Editing a minibinder against a SUKH superfamily protein

The target was a SUKH superfamily protein from Cytophagales.

Target sequence: MDKTWLEPWGVVSESQKAAIKNQLQAEITLYHPLFEEQLEPIGRSFASDDVLFLREGGKLAVVHLTWSGPGDDEYPLTEFFSTWSEFASKKMALDNLSY

Starting binder sequence: MSEEEIKRIRAEKIFRHQLKRVVAIIKEAKAKGEKVSEEHLMNRFFFKYDDPEDLERFRVELKEILKELQ

The predicted pose of the binder on its target:
């Protein structure tokens, strides 16, 4: 089943991925839940600093990038979703209504 | 309305939304007695634009907002 994006969310282009990965690496410390996870940016919001990452096993994380230096065990703030449907209904659909 | 016109309208909506975000960020920083650099804002926003002309337009407007608010 193809994935459908709702504004403000959209697909991350290949040219955007390197900058996003570099910034995530700059913010994630050994204390953060995402430390050493293999993460692929797949979507981003134009209305916030939120980026959607694909995790192992088809799981997802929305990371609220700060565009600042290293975080801690809490920052960058992260929301976890088990499936695309969960992300779409609990995050993307609500953002579409409010942005 | 042609597909090109629809794309232009959507792009303008996004552009205006991004400028509103710039203003909000600067005002929040000012309330804390802080300044926001052009470099920080460009780094934070530049990845939302693929078209160099749109990015340059954004940079020009961002500079004007910084001049007005800081």
């Amino acid at each position: 089943m193809d994935k459908t994006w709702l504004e403000p969310w959209g697909v991350v282009s290949e040219s955007q991925k390197a900058a996003i990965k570099n910034q995530l690496q700059a913010e994630i410390t050994l204390y953060h839940p995402l430390f050493e996870e293999q993460l692929e940016p797949i979507g981003r919001s134009f209305a916030s600093d939120d980026v959607l990452f694909l995790r192992e096993g088809g799981k997802l994380a929305v990371v609220h990038l700060t565009w600042s230096g290293p975080g801690d065990d809490e920052y960058p703030l992260t929301e976890f979703f088990s499936t695309w449907s969960e992300f779409a209904s609990k995050k993307m659909a609500l953002d579409n209504l409010s942005y | 309305m042609s597909e090109e016109e629809i794309k232009r309208i959507r792009a303008e909506k996004i552009f205006r939304h991004q400028l509103k975000r710039v203003v909000a960020i600067i005002k929040e920083a000012k309330a804390k007695g802080e300044k926001v650099s052009e470099e920080h804002l460009m780094n934070r926003f530049f990845f939302k634009y693929d078209d160099p002309e749109d990015l340059e337009r954004f940079r020009v407007e961002l500079k004007e907002i910084l001049k007005e608010l800081q």

All structures here were computed, and every statement about binding is a prediction drawn from a modeled interface, not a measurement.

Round 1 made the edit R10M, which left predicted binding about the same. Binder Arg10, in the first helix, had rested against target Glu7 and formed a salt bridge with it. Methionine kept the packing without the charge, suggesting that this salt bridge contributed little. The starting design remained the parent sequence, the best so far and the basis for the next edit.

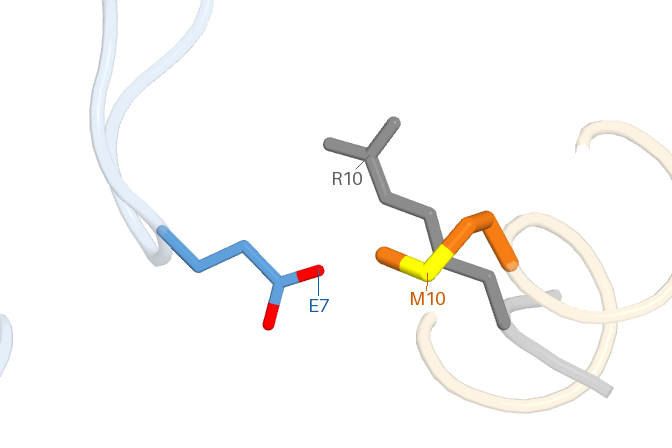
R10M beside target Glu7, with the old side chain in gray, the new one in orange and the target in blue. Dashes in these pictures mark polar contacts in a single prediction; a bond that most other predictions lack is treated as absent in the text.

Round 2 tried R44Y, and the variant was predicted to bind more weakly. Binder Arg44, in the second helix, had paired with target Asp49 and lain against target Trp67. With tyrosine, the binder could not be placed reliably. An aromatic ring might suit a tryptophan neighbor, but it offers no positive charge to an aspartate, which may explain the loss.

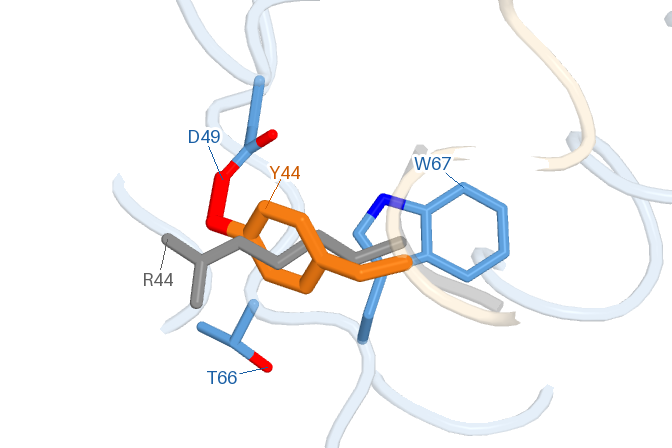
R44Y with target Asp49, Thr66 and Trp67.

Round 3 combined R21Q and R44K, making the design less likely to bind, by the model. Binder Arg21 had formed its own salt bridge to target Asp49, packed against target Ala47 and Ser48, and hydrogen bonded to the Ala47 backbone. Glutamine removed that charge, while lysine at position 44 kept a charge but lacked arginine's flat guanidinium group. No dependable complex emerged, and the two effects could not be separated.

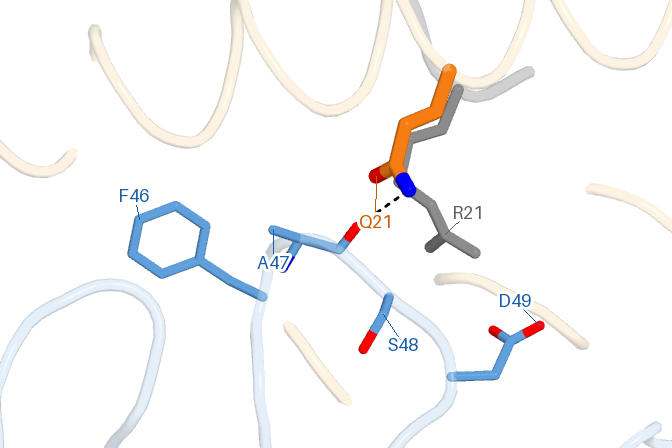
R21Q with target Phe46, Ala47, Ser48 and Asp49.

In round 4, R44Q weakened predicted binding. Glutamine can form hydrogen bonds, but it is neutral and shorter than arginine, so it probably could not serve both target Asp49 and Trp67. The modeled complex was too uncertain to confirm this.

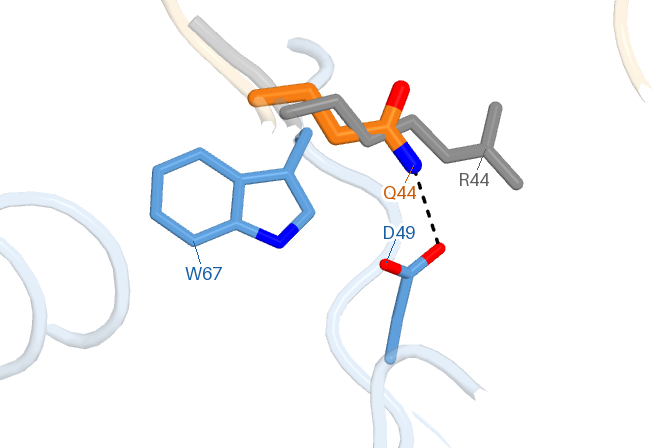
R44Q beside target Asp49 and Trp67.

Round 5 paired F47E with D50R, and the model rated the result less likely to bind. Binder Phe47 had packed against target Trp67, while its backbone and binder Asp50 both hydrogen bonded to target Gln16. The variant had no trustworthy placement. Either putting an acid at a hydrophobic contact or reversing the loop's charge could have been responsible.

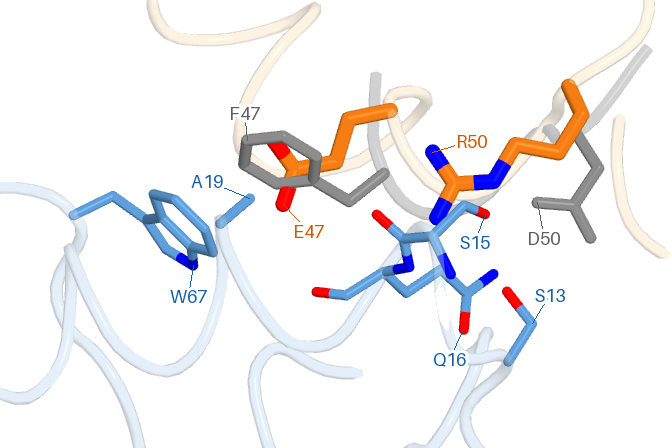
F47E and D50R laid onto the parent sequence's pose, near target Gln16, Ala19 and Trp67.

Round 6 tested R21M, which was predicted to bind more weakly. Methionine offers a long side chain for packing, but cannot reproduce arginine's salt bridge to target Asp49 or its hydrogen bond to the target Ala47 backbone. The binder's position became uncertain, consistent with a need for those polar contacts.

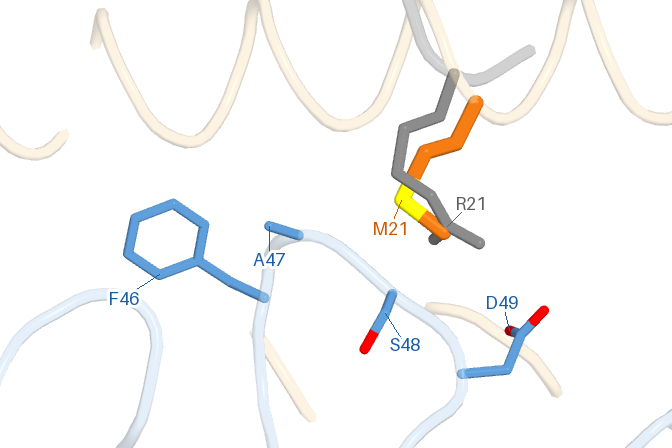
R21M alongside target Phe46, Ala47, Ser48 and Asp49.

Round 7 introduced F47L, and the design was predicted to bind more tightly. Binder Leu47 kept the contact with target Trp67 and the backbone hydrogen bond to target Gln16. It added packing against target Ile20 and Arg44, plus a backbone hydrogen bond to that arginine. Nearby, binder Phe46 reached target Trp67 and the backbone of binder Tyr49 bonded to target Gln16, although binder Arg10 and His17 stopped packing against target Glu7 and Ala47, respectively. The smaller leucine probably let the end of the second helix seat more closely. This variant became the parent sequence.

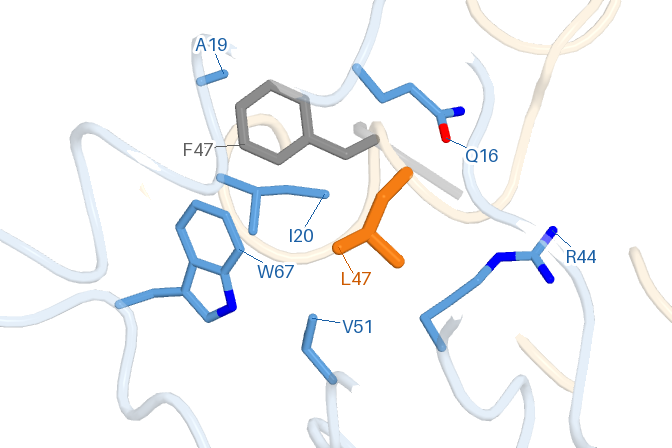
F47L among target Gln16, Ile20, Arg44 and Trp67.

Round 8 made I14S and H17M together, lowering the modeled likelihood of binding. Binder Ile14 had packed against target Phe46, which serine only grazed. Binder Met17 settled against target Phe46 and Ala47 more fully than histidine had, while binder Arg10 lost its salt bridge to target Glu7. Losing the isoleucine may have outweighed the new packing, but neither edit was tested alone.

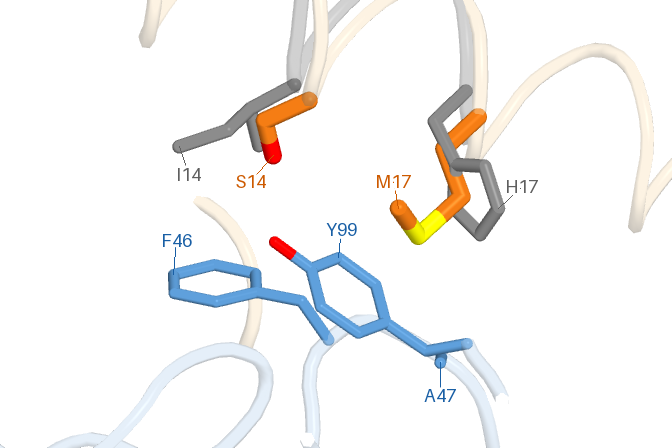
H17M and I14S with target Phe46, Ala47 and Tyr99.

In round 9, K48L gave weaker predicted binding. Binder Lys48 had hydrogen bonded to the backbone of target Ser45 and Ser48 and lain against target Phe46. Leucine packed against target Arg44 instead. Neighboring contacts shifted both ways, with binder Leu47 gaining packing on target Gln16 and binder Phe46 losing target Gln16 and Trp67. Lysine's amino group probably suited the target's backbone carbonyls in a way that a hydrocarbon could not.

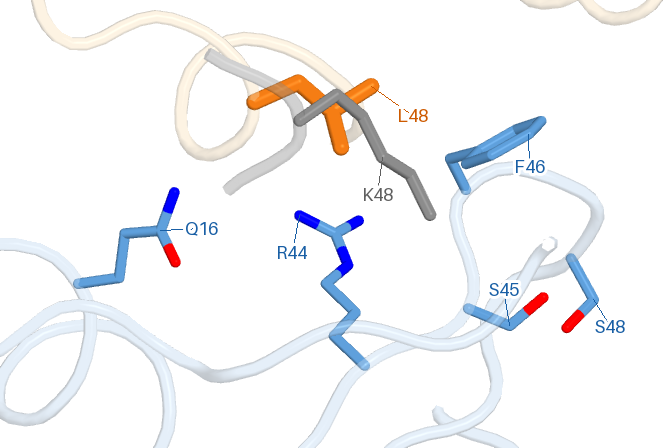
K48L near target Arg44, Ser45, Phe46 and Ser48.

Round 10 combined I6L and R10K, and the variant was more likely to bind, by the model. Neither isoleucine nor leucine at binder position 6 touched the target consistently, and binder Lys10 formed the same salt bridge to target Glu7 as arginine had. The contacts did not explain the gain or show which edit supplied it. Both were carried into the new parent sequence.

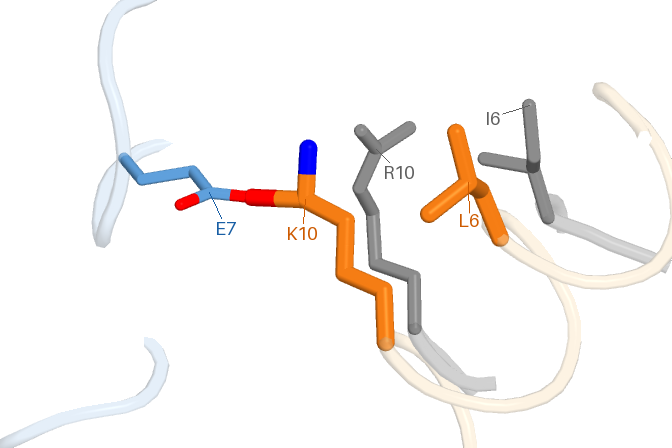
R10K and I6L with target Glu7.

Round 11 tried R44I with L47W, and predicted binding became far weaker. The model found no convincing arrangement for the complex. Isoleucine could not replace binder Arg44's salt bridge to target Asp49, and tryptophan may have been too bulky for the space leucine occupied between target Ile20, Arg44 and Trp67. Either edit could have dominated.

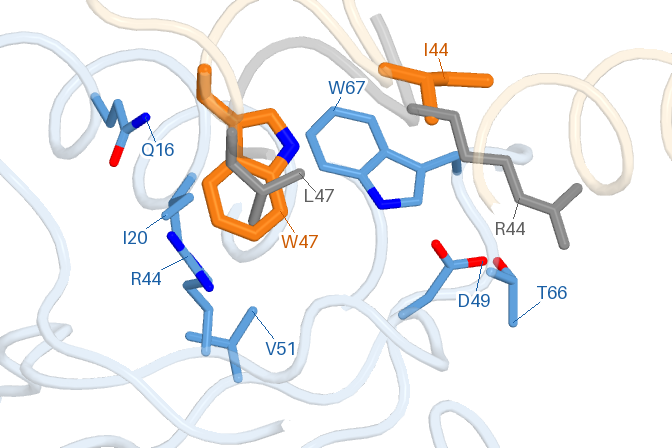
L47W and R44I among target Ile20, Arg44, Asp49 and Trp67.

In round 12, K13R made the design less likely to bind, by the model. Binder Lys13 had contacted target Glu7 and Tyr99 in the starting design but had no lasting partner in the parent sequence. Arginine formed a salt bridge to Glu7, and binder His17 and Gln18 gained packing against target Ala47 and Phe46, respectively. These added contacts left the decline unexplained.

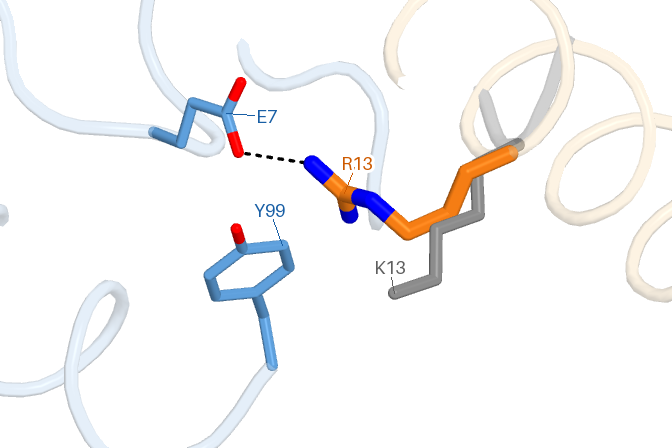
K13R near target Glu7 and Tyr99.

Round 13 brought K10R and K48Y, a pair predicted to bind much more weakly. Binder Arg10 kept the salt bridge to target Glu7 and added packing. Binder Tyr48 retained hydrogen bonds to the backbone of target Ser45 and Ser48 and lay against target Arg44, Ser45 and Phe46. Binder Lys13 regained its original partners, but target Gln16 lost its contacts with binder Phe46 and Tyr49. The larger ring may have displaced the end of the helix, though its effect was not isolated.

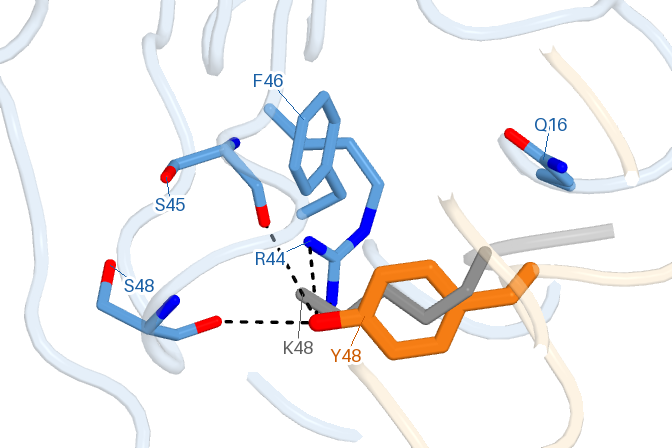
K48Y with target Gln16, Arg44, Ser45, Phe46 and Ser48.

Round 14 tested L47I, and modeled binding weakened. Isoleucine preserved the backbone hydrogen bonds and the packing against target Ile20 and Arg44, but leaned on target Gln16 in place of Trp67. Since the two side chains are the same size, shape was the likely cause: leucine branches farther from the backbone, which may help it span Ile20 and Trp67.

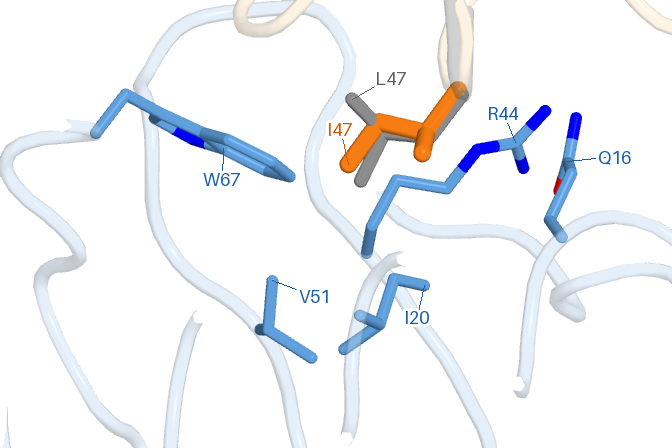
L47I among target Gln16, Ile20, Arg44 and Trp67.

Round 15 joined R21Y with K48E, leaving the design far less likely to bind, by the model. Its placement could not be resolved. Tyrosine removed binder Arg21's charge beside target Asp49, and glutamate could not donate the hydrogen bonds that binder Lys48 had made to the target backbone. Together they probably made the binder a poor electrostatic match for this loop.

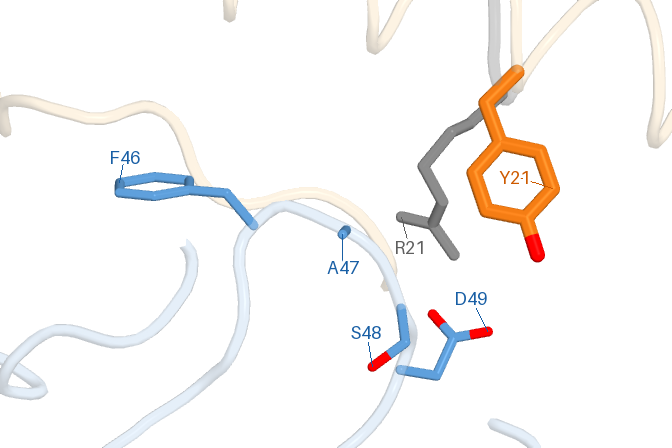
R21Y laid onto the parent sequence's pose, with target Phe46, Ala47, Ser48 and Asp49.

In round 16, H40Q caused a large drop in predicted binding. Binder His40 had both packed against target Trp67 and hydrogen bonded to its backbone. Glutamine has hydrogen bonding groups but no ring, so histidine's flat shape may have mattered. The variant's structure was too uncertain to show which contact failed.

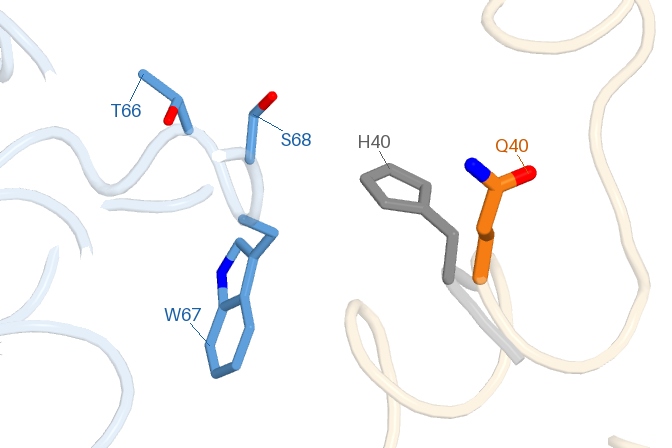
H40Q beside target Thr66, Trp67 and Ser68.

Round 17 made L47H and K48A, and the model judged binding much less likely. Binder His47 kept the backbone hydrogen bonds but no longer packed against target Ile20. Binder Ala48 merely brushed the target, giving up lysine's hydrogen bonds. Among other shifts, binder His40 lost its bond to the target Trp67 backbone. Lost hydrophobic and polar contacts plausibly both contributed.

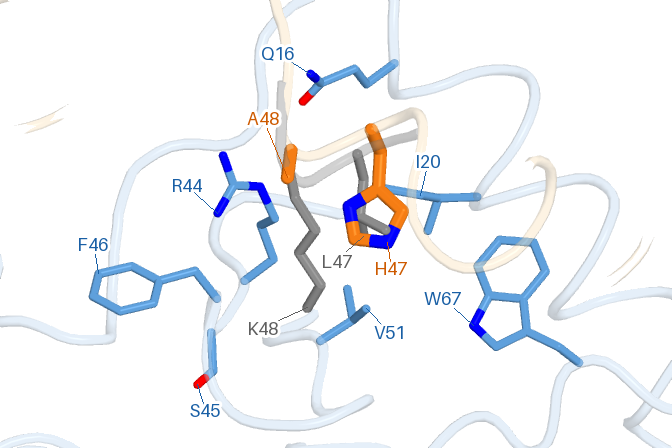
L47H and K48A with target Gln16, Ile20, Arg44, Ser45 and Trp67.

Round 18 introduced Y49F, which was predicted to bind more tightly. This binder loop residue bonded to target Gln16 through its backbone both before and after losing its hydroxyl. The new contact was next door, a salt bridge from binder Asp50 to target Arg44, so the edit may have acted indirectly by adjusting the loop. The variant became the parent sequence.

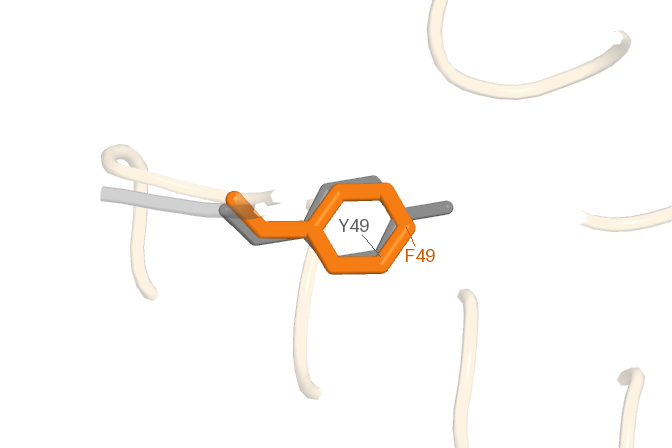
Y49F, with no target residue close enough to be drawn.

Round 19 tried R44V, and the design was predicted to bind far more weakly. Binder Arg44 had packed against target Asp49 and Trp67 while pairing with the aspartate's charge. Short, uncharged valine presumably could fill neither role, and no reliable bound structure was obtained.

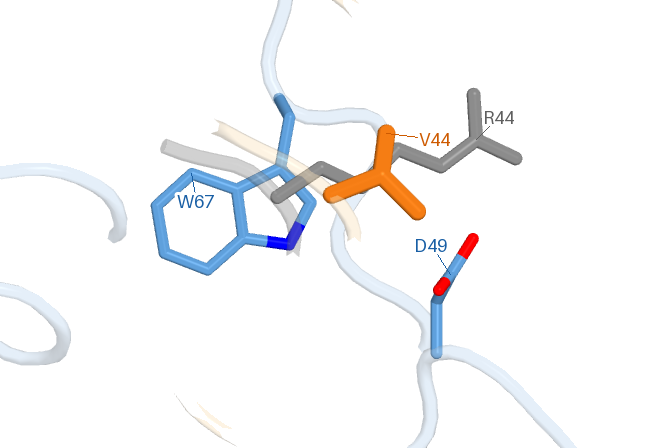
R44V next to target Asp49 and Trp67.

The best design overall came from round 18. It carried I6L, R10K, F47L and Y49F, and was predicted to bind far more tightly than the starting design, with a confidently modeled interface.

Final binder sequence: MSEEELKRIKAEKIFRHQLKRVVAIIKEAKAKGEKVSEEHLMNRFFLKFDDPEDLERFRVELKEILKELQ

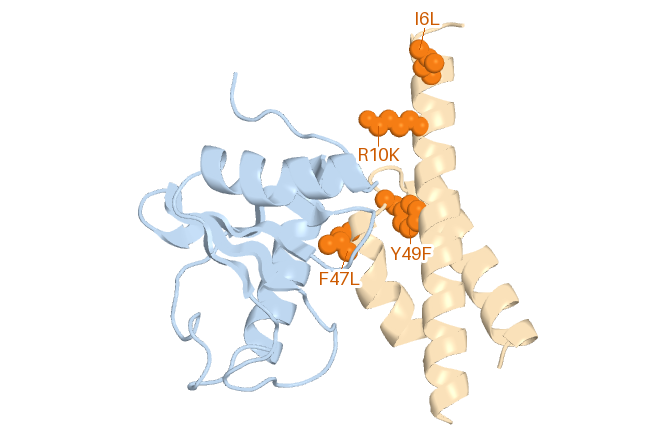
The final complex, with the target in pale blue, the binder in pale orange and the side chains that differ from the start as orange spheres.

The predictions favored a binder that met the target's Ser45 to Asp49 stretch with positive, hydrogen bond donating side chains. Binder Arg21 and Arg44 paired with target Asp49, and binder Lys48 bonded to the neighboring target backbone. Every variant that replaced one of them fared worse, whether the substitute was aliphatic, aromatic, polar or charged.

Around target Trp67, the predictions favored binder His40, Arg44 and Phe46, with leucine at position 47 also reaching target Ile20. Leucine did better there than phenylalanine or isoleucine. In the following loop they favored binder Phe49, with Asp50 engaging target Gln16 and Arg44. On the first helix, binder Ile14 supplied hydrophobic packing against target Phe46 and binder Gln18 bonded to that residue's backbone, while charge pairing with target Glu7 seemed to matter less.

By the model, the changes to avoid were removing positive charge near target Asp49, trading binder His40 for glutamine, and probably putting bulky or polar side chains at binder position 47. Extra contacts alone did not ensure tighter predicted binding.